# Designing an antibody Fv against a RelE/ParE family toxin

The target is a type II toxin-antitoxin system RelE/ParE family toxin from Alteromonadaceae.

Target sequence: MLPIHIQVKAKDDLKKILMHSVEEWGLERAERYYDDLTAGIASIADNPQIGFARDDIKAGYRQLAVEKHAVFYRVTKSKIHIIRILHERMLKSGHL

Starting binder, with VH and VL each numbered sequentially: VH: EVQLVESGGGLVQPGGSLRLSCAASGFTLSDYDIHWVRQAPGKGLEWVGLIDQSLGGIIYDPKFQDRATISADNSKNTAYLQMNSLRAEDTAVYYCAREDNDALIYWGQGTLVTVSS VL: DIQMTQSPSSLSASVGDRVTITCRASRDIDDDLNWYQQKPGKAPKVLIYYADNLEEGVPSRFSGSGSGTDYTLTISSLQPEDFATYYCLQYEDLPLTFGQGTKVEIK

In silico complex, binder last:
Amino acid sequence: MLPIHIQVKAKDDLKKILMHSVEEWGLERAERYYDDLTAGIASIADNPQIGFARDDIKAGYRQLAVEKHAVFYRVTKSKIHIIRILHERMLKSGHL
Amino acid sequence: EVQLVESGGGLVQPGGSLRLSCAASGFTLSDYDIHWVRQAPGKGLEWVGLIDQSLGGIIYDPKFQDRATISADNSKNTAYLQMNSLRAEDTAVYYCAREDNDALIYWGQGTLVTVSS
Amino acid sequence: DIQMTQSPSSLSASVGDRVTITCRASRDIDDDLNWYQQKPGKAPKVLIYYADNLEEGVPSRFSGSGSGTDYTLTISSLQPEDFATYYCLQYEDLPLTFGQGTKVEIK
């Protein structure tokens, strides 16, 4: 299985998601959501083809819907790169 | 052939503003993250921020966030860095760089900004 | 912010010498480290990415190693064109941060 590499922008996305989720839902529900989200990211290693092709954004990009977020990633020979984790309502600007 | 050329540097008084340009050729600007990095004379490199046009987003080092603006004009294939409220410590060569695979691979030759009375 | 500390800050060496430069991160950066060379008046040029991957076109005398918080750039046999300042850059977390640089001079 290829290792998952979370790029700096995706790490920043995750920090913001956790912070906003705690503010909105409280700690317990935010932690469950975070666990579901990270489990969805982890599942990409088992099946790199699980997401939809998004070559329209950039060659090699794929998208996986996890809960209220889209996980954008690409697969190289050595790694699966997690590029961004965007709320579904933000997909309008990412779909341009 | 990938190329980046910075321009717009020069002499500015403290408290002033300046807009730097990063003209790209050999690739489509909006397909790649563009970073701004600066270097004070005789000093090391300092990251300023980035623009991701592909999936959207502009991210700054927090110390610049309230006075820097990164933008792009895709019709000119050019990225910009606007700096406001300039101080003497902002004197530096400013570079733009294109990211490939978590590395800043292609750099311009830089443009010098001098902040002096 | 992740602090990057390079050592030494400068060194003098002869052509043919083995040179090592170290970079220490304030916390684990999981091999998200790049090495750059900068010659006077020029932009930085990437040598190594992901701690130990040599960029295309870079001479094989350059190599990277390390893990966790401690990383090393090695020049196995110093050449006249290797006089430069070398920087590490961590790519683990934002803001991206550079080491302060290591100047390599010829004896």

All structures and changes in binding described here come from computation, not from experiment.

Candidate 1 changes Y to I at position 91 and L to A at position 94, both in VL. It ranks about level with the starting design, which remains the current lead. VL Y91 and L94 rest against target V8, with L94 also reaching target D12, whereas their smaller replacements only graze V8. New contacts elsewhere, including VH D33 and I59 against target K9, may offset the loss.

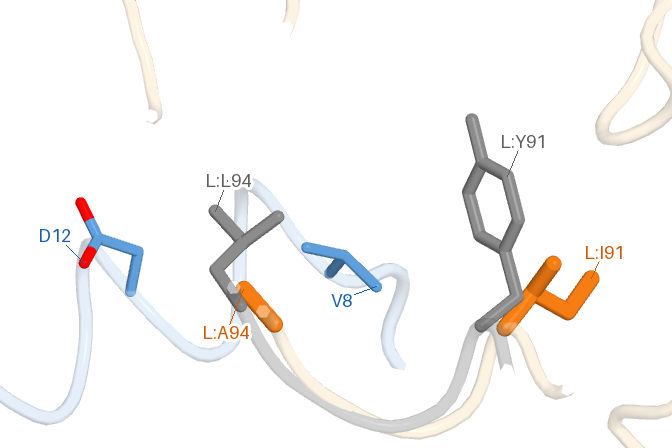
VL Y to I at position 91 and L to A at position 94 near target V8 and D12, with old side chains gray, new ones orange and target residues blue. These views use one predicted model apiece and draw its polar contacts as dashes; a bond that most other predictions lack is treated as absent in the text.

Candidate 2 combines VH Y to F at position 32, G to S at position 56 and D to S at position 102 with VL L to A at position 94. It underperforms heavily in silico. In the lead, VH Y32 lies against target K58, the VH G56 backbone hydrogen-bonds to target R84, and VH D102 engages target H5 and Q7. The variant cannot be placed reliably on the target, so the cause stays open.

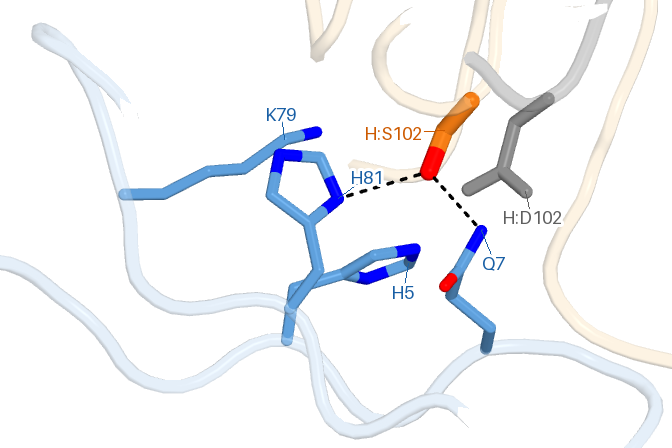
VH D to S at position 102, with target H5, Q7, K79 and H81.

Candidate 3 makes two VL substitutions, D to E at position 32 and L to E at position 94, and ranks worse. The binder docks differently. VL E32 leaves target K11 for R74, T76 and H81, while VL E94 trades packing at target V8 and D12 for a salt bridge to K79. With several basic residues on offer, the glutamates may be drawing the binder into a less favorable arrangement.

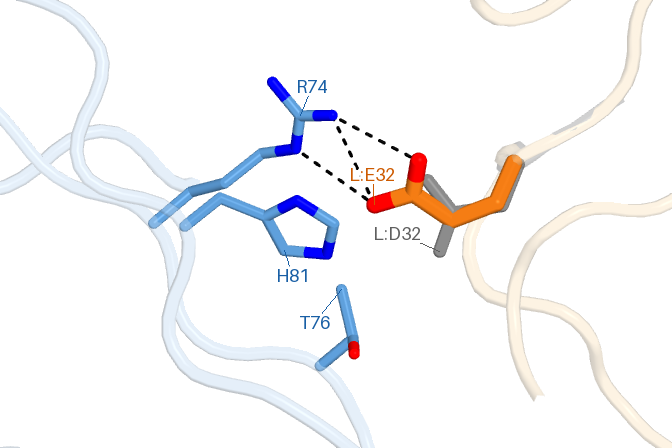
VL D to E at position 32 near target R74, T76 and H81, with the old binder laid onto the new pose.

Candidate 4 takes VH from Y to R at position 32 and from D to T at position 33. By the score it is far inferior, and no dependable complex emerges. The arginine puts a positive charge where tyrosine met target K58, and the threonine cannot keep the salt bridge from VH D33 to target K9. Either could plausibly hurt on a surface this rich in lysine.

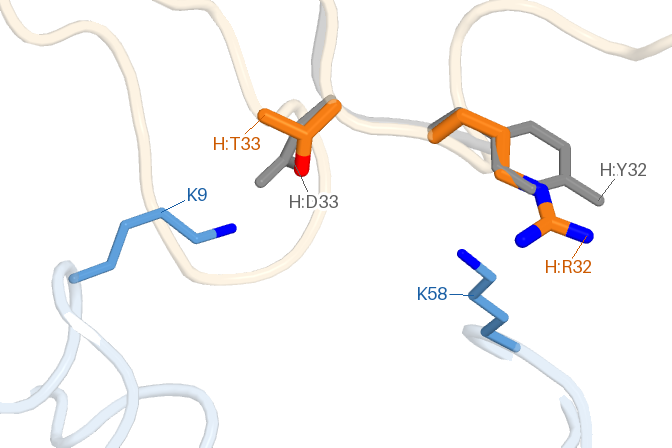
VH Y to R at position 32 and D to T at position 33, laid onto the earlier pose beside target K9 and K58.

Candidate 5 carries VH Y to D at position 32, L to M at position 50, S to T at position 54 and G to S at position 56. Its ranking is essentially unchanged. VH D32 replaces packing against target K58 with a salt bridge, while VH M50 and T54 make only glancing contact. The backbone hydrogen bond to target R84 passes from VH position 56 to VH L55, so gains and losses may simply balance.

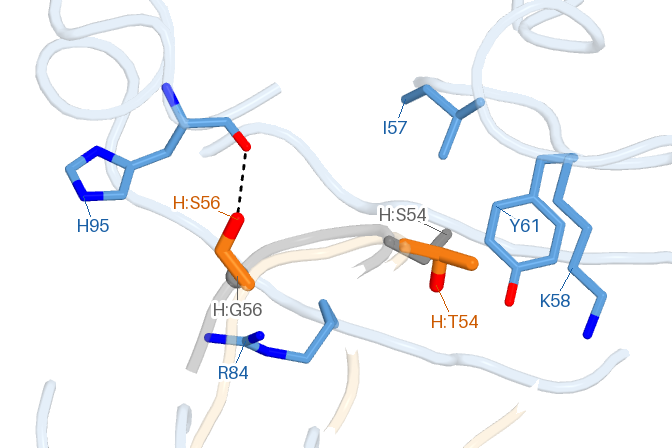
VH S to T at position 54 and G to S at position 56, with target I57, K58, Y61, R84 and H95.

Candidate 6, with VH D to Y at position 31 and N to E at position 101, performs much like the current lead in silico. VH Y31 gives up a backbone hydrogen bond to target K58. VH E101 loses the asparagine's hydrogen bond to target R74 and forms no salt bridge, despite having the complementary charge. The contacts do not explain why these losses cost so little.

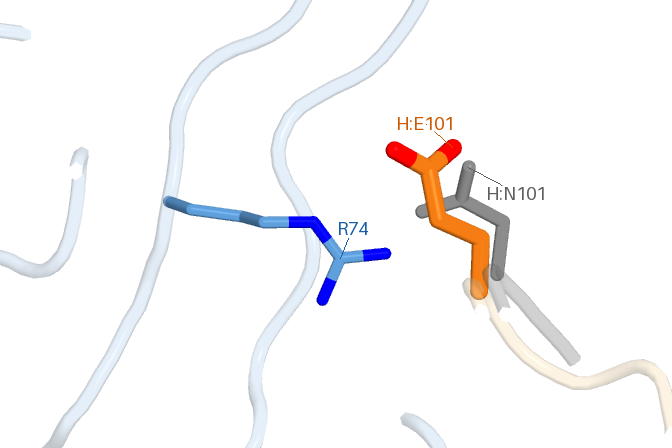
VH N to E at position 101, beside target R74.

Candidate 7 changes VL D to S at position 32 and E to D at position 92. The result is a near tie by the score. VL S32 drops the salt bridge to target K11, and VL Y91 eases off target V8. The shorter acid at VL 92 still holds K11 through both a salt bridge and a backbone hydrogen bond, which may be all this lysine needs.

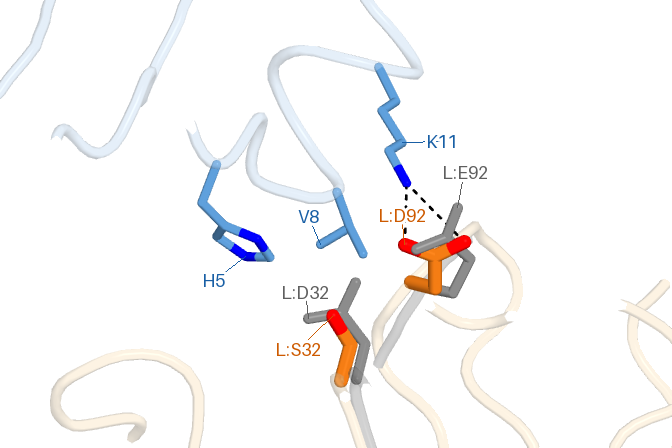
VL D to S at position 32 and E to D at position 92, with target H5, V8 and K11.

Candidate 8 joins VH Y to E at position 32 and L to I at position 55 with VL Y to L at position 50 and L to Q at position 94. It ranks far worse and has no trustworthy pose. All the replaced residues supplied packing, notably VH L55 against target I57, Y61, F72 and R84. Isoleucine branches nearer the backbone and might fit that patch poorly, but its effect cannot be separated from the others.

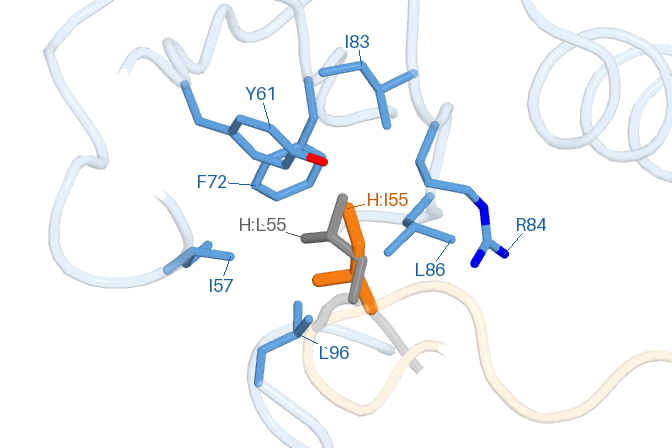
VH L to I at position 55, among target I57, Y61, F72, I83, R84, L86 and L96.

Candidate 9 pairs VL D to V at position 32 with VL L to A at position 94 and ranks about the same as the current lead. VL V32 exchanges the salt bridge to target K11 for packing against H5, and VL A94 merely brushes target V8. As in candidate 1, VH D33 and I59 settle against target K9, perhaps compensating.

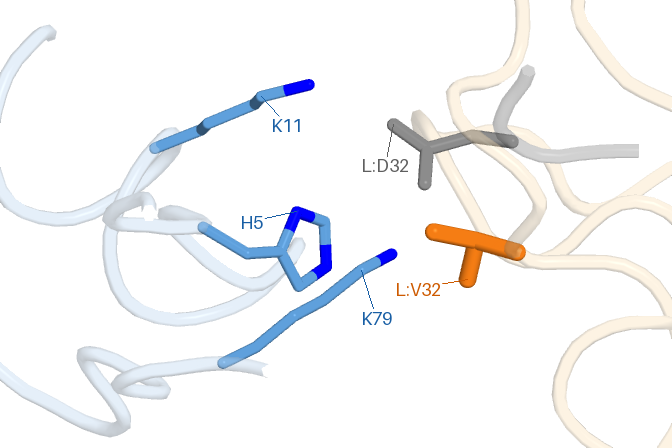
VL D to V at position 32, with target H5, K11 and K79.

Candidate 10 introduces VH I to P at position 59 and VL L to Y at position 94. In silico it underperforms by a wide margin, with its placement unresolved. VH I59 only skimmed target K9 and D12, but proline restricts the backbone and could distort its surroundings. Tyrosine may also be too bulky for the spot VL L94 fills beside target V8 and D12.

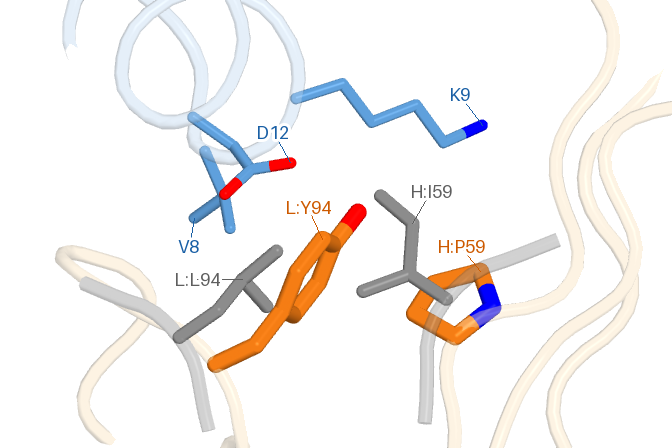
VH I to P at position 59 and VL L to Y at position 94, with target V8, K9 and D12.

Candidate 11 changes VH L to F at position 55 and VL D to S at position 93. It outperforms the starting design in silico and becomes the current lead. VH F55 keeps the leucine's contacts with target I57, Y61, F72 and R84 and extends to I83, L86 and L96. Meanwhile VL S93 loses the salt bridge to target K15, and VH G56 loses its hydrogen bond to target R84. Fuller coverage of a largely hydrophobic patch is the likely benefit, although neither substitution is tested alone.

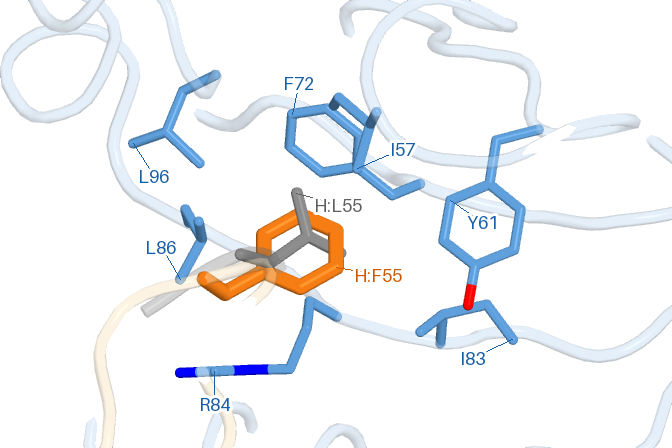
VH L to F at position 55, among target I57, Y61, F72, I83, R84, L86 and L96.

Candidate 12 adds VL D to W at position 32 and L to P at position 96, and is far inferior by the score. VL W32 retains the lead's hydrogen bond to target H5 and leans on that residue, but cannot form the salt bridge to K11. VL P96 has no lasting target contact, and VH N101 and D102 lose hydrogen bonds to target Q7 and V8. The added bulk or the proline may be disturbing the neighboring VH loop.

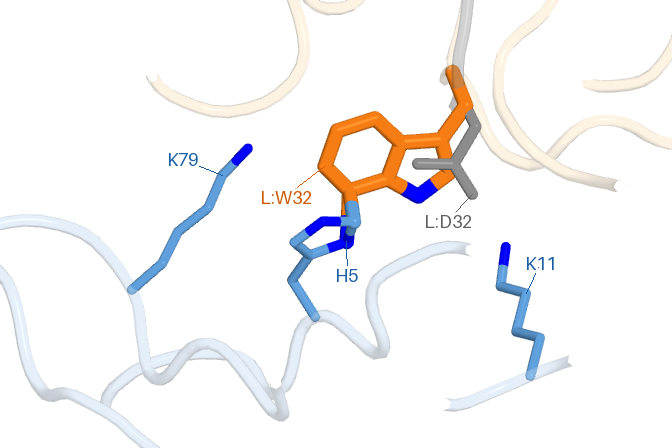
VL D to W at position 32, with target H5, K11 and K79.

Candidate 13 makes the VH substitutions D to W at position 33 and S to W at position 54. It ranks much worse. VH W33 lies against target V8 and K9, and VH W54 against target L86 and H95, but the pose shifts. Target K9 loses its salt bridges to VH positions 33 and 52, VH D52 ends up near the like-charged target D12, and VH F55 leaves target I57. The new packing, and a new salt bridge to target K16, apparently cannot repay these costs.

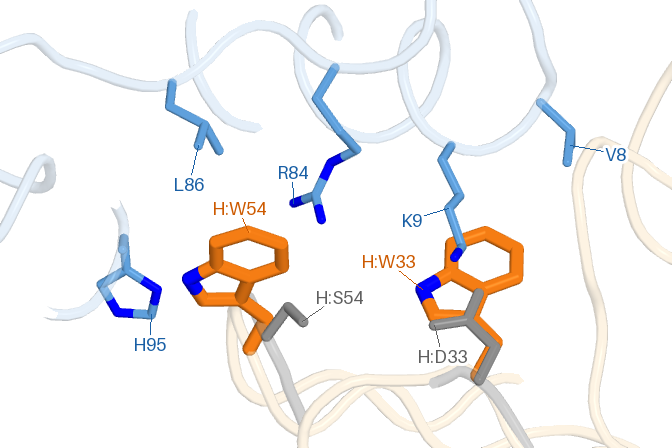
VH D to W at position 33 and S to W at position 54 near target V8, K9, R84, L86 and H95, with the old binder laid onto the new pose.

Candidate 14 brings together VH G to E at position 57, N to D at position 101 and I to D at position 105, plus VL D to N at position 32. Superior by the score, it takes over as the current lead. VH E57 forms a salt bridge with target R84, despite sitting near target D13. VH D101 keeps the contacts with target Q7 and H81 and adds a salt bridge to R74. VH D105 stays clear of the target, and VL N32 loosens its hold on target H5 and K11. Pairing the arginines probably drives the gain, with aspartate perhaps fitting where the longer glutamate of candidate 6 did not.

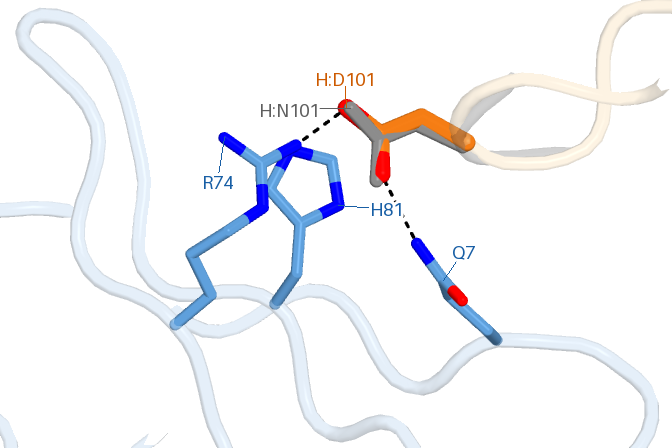
VH N to D at position 101, with target Q7, R74 and H81.

Candidate 15 changes VH D to E at position 31, Y to L at position 32 and S to D at position 54, along with VL L to N at position 96. It strongly underperforms in silico. VH D54 gains a salt bridge to target K58, while VH positions 31 and 32 behave as before. However, VL N96 gives up packing against target V8, VH F55 slips off target I57, and VH D101 and D102 lose contacts with target Q7. The extra charge pair seems a poor trade.

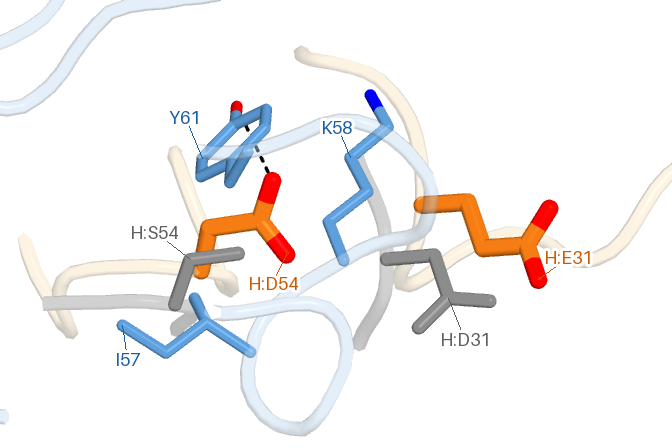
VH D to E at position 31 and S to D at position 54, with target I57, K58 and Y61.

Candidate 16, with VH D to E at position 100 and A to V at position 103, ranks better and is carried forward as the current lead. VH D100 had only faint contact with target K58 and R74, and neither new residue touches the target consistently. Nearby, VH D102 regains packing against target V8. The substitutions may adjust the shape of this loop, but their own contacts do not explain the result.

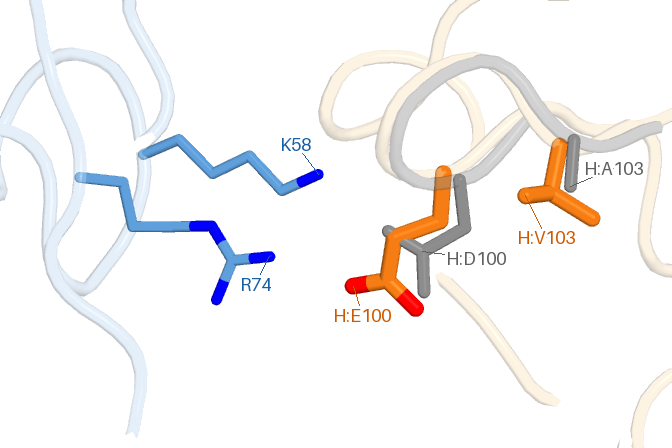
VH D to E at position 100 and A to V at position 103, with target K58 and R74.

Candidate 17 changes VH F to Q at position 55 and D to N at position 101. The score finds it greatly inferior, and its pose is uncertain. Glutamine offers a polar amide where the ring covered the target's hydrophobic patch, and asparagine removes the charge that paired with target R74. Earlier leads dock with VH N101, so suspicion falls mainly on the glutamine.

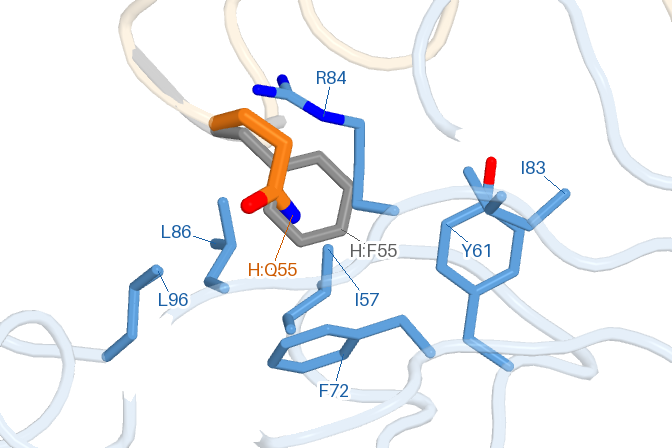
VH F to Q at position 55, laid onto the earlier pose among target I57, Y61, F72, I83, R84, L86 and L96.

The best design overall is candidate 16, which also inherits the substitutions of candidates 11 and 14. It ranks far better than the start, and its interface is predicted with confidence.

Final sequence: VH: EVQLVESGGGLVQPGGSLRLSCAASGFTLSDYDIHWVRQAPGKGLEWVGLIDQSFGEIIYDPKFQDRATISADNSKNTAYLQMNSLRAEDTAVYYCAREEDDVLDYWGQGTLVTVSS VL: DIQMTQSPSSLSASVGDRVTITCRASRDIDDNLNWYQQKPGKAPKVLIYYADNLEEGVPSRFSGSGSGTDYTLTISSLQPEDFATYYCLQYESLPLTFGQGTKVEIK

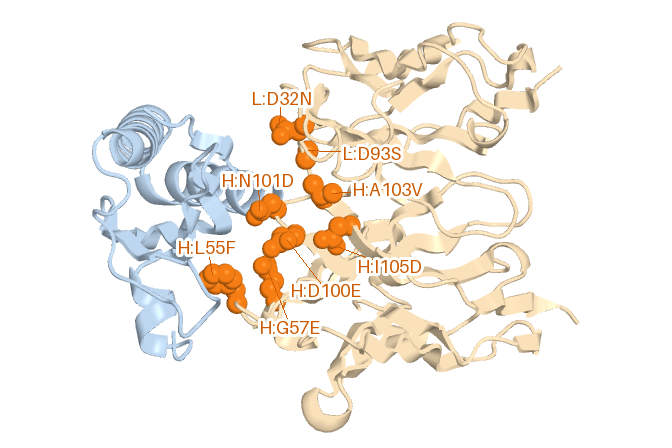
The final complex, with the target pale blue, the binder pale orange and side chains that differ from the start as orange spheres.

For this target, the predictions favor a hydrophobic anchor supported by well-placed acids. The anchor is phenylalanine at VH 55, covering target I57, Y61, F72, I83, R84, L86 and L96. Among the acids, VH D33 and D52 pair with target K9, VH D52 and E57 with target R84, VH D101 with target R74, and either glutamate or aspartate at VL 92 with target K11. VH D102 and the leucines at VL 94 and 96 gather around target V8, though alanine is tolerated at VL 94. The acids at VL 32 and 93 appear dispensable, while VH E100 and V103 are favored as a pair without steady target contact.

The predictions disfavor combinations that put a polar residue at VH 55, remove the acid at VH 33, replace the leucine at VL 96, or introduce proline at VH 59. The same goes for those adding bulky aromatics at VH 33 and 54 or VL 32 and 94. These substitutions all come with others, so each warning is an inference. A new salt bridge looks most useful when it leaves the pose, the anchor and the contacts around target Q7, V8 and K9 largely intact.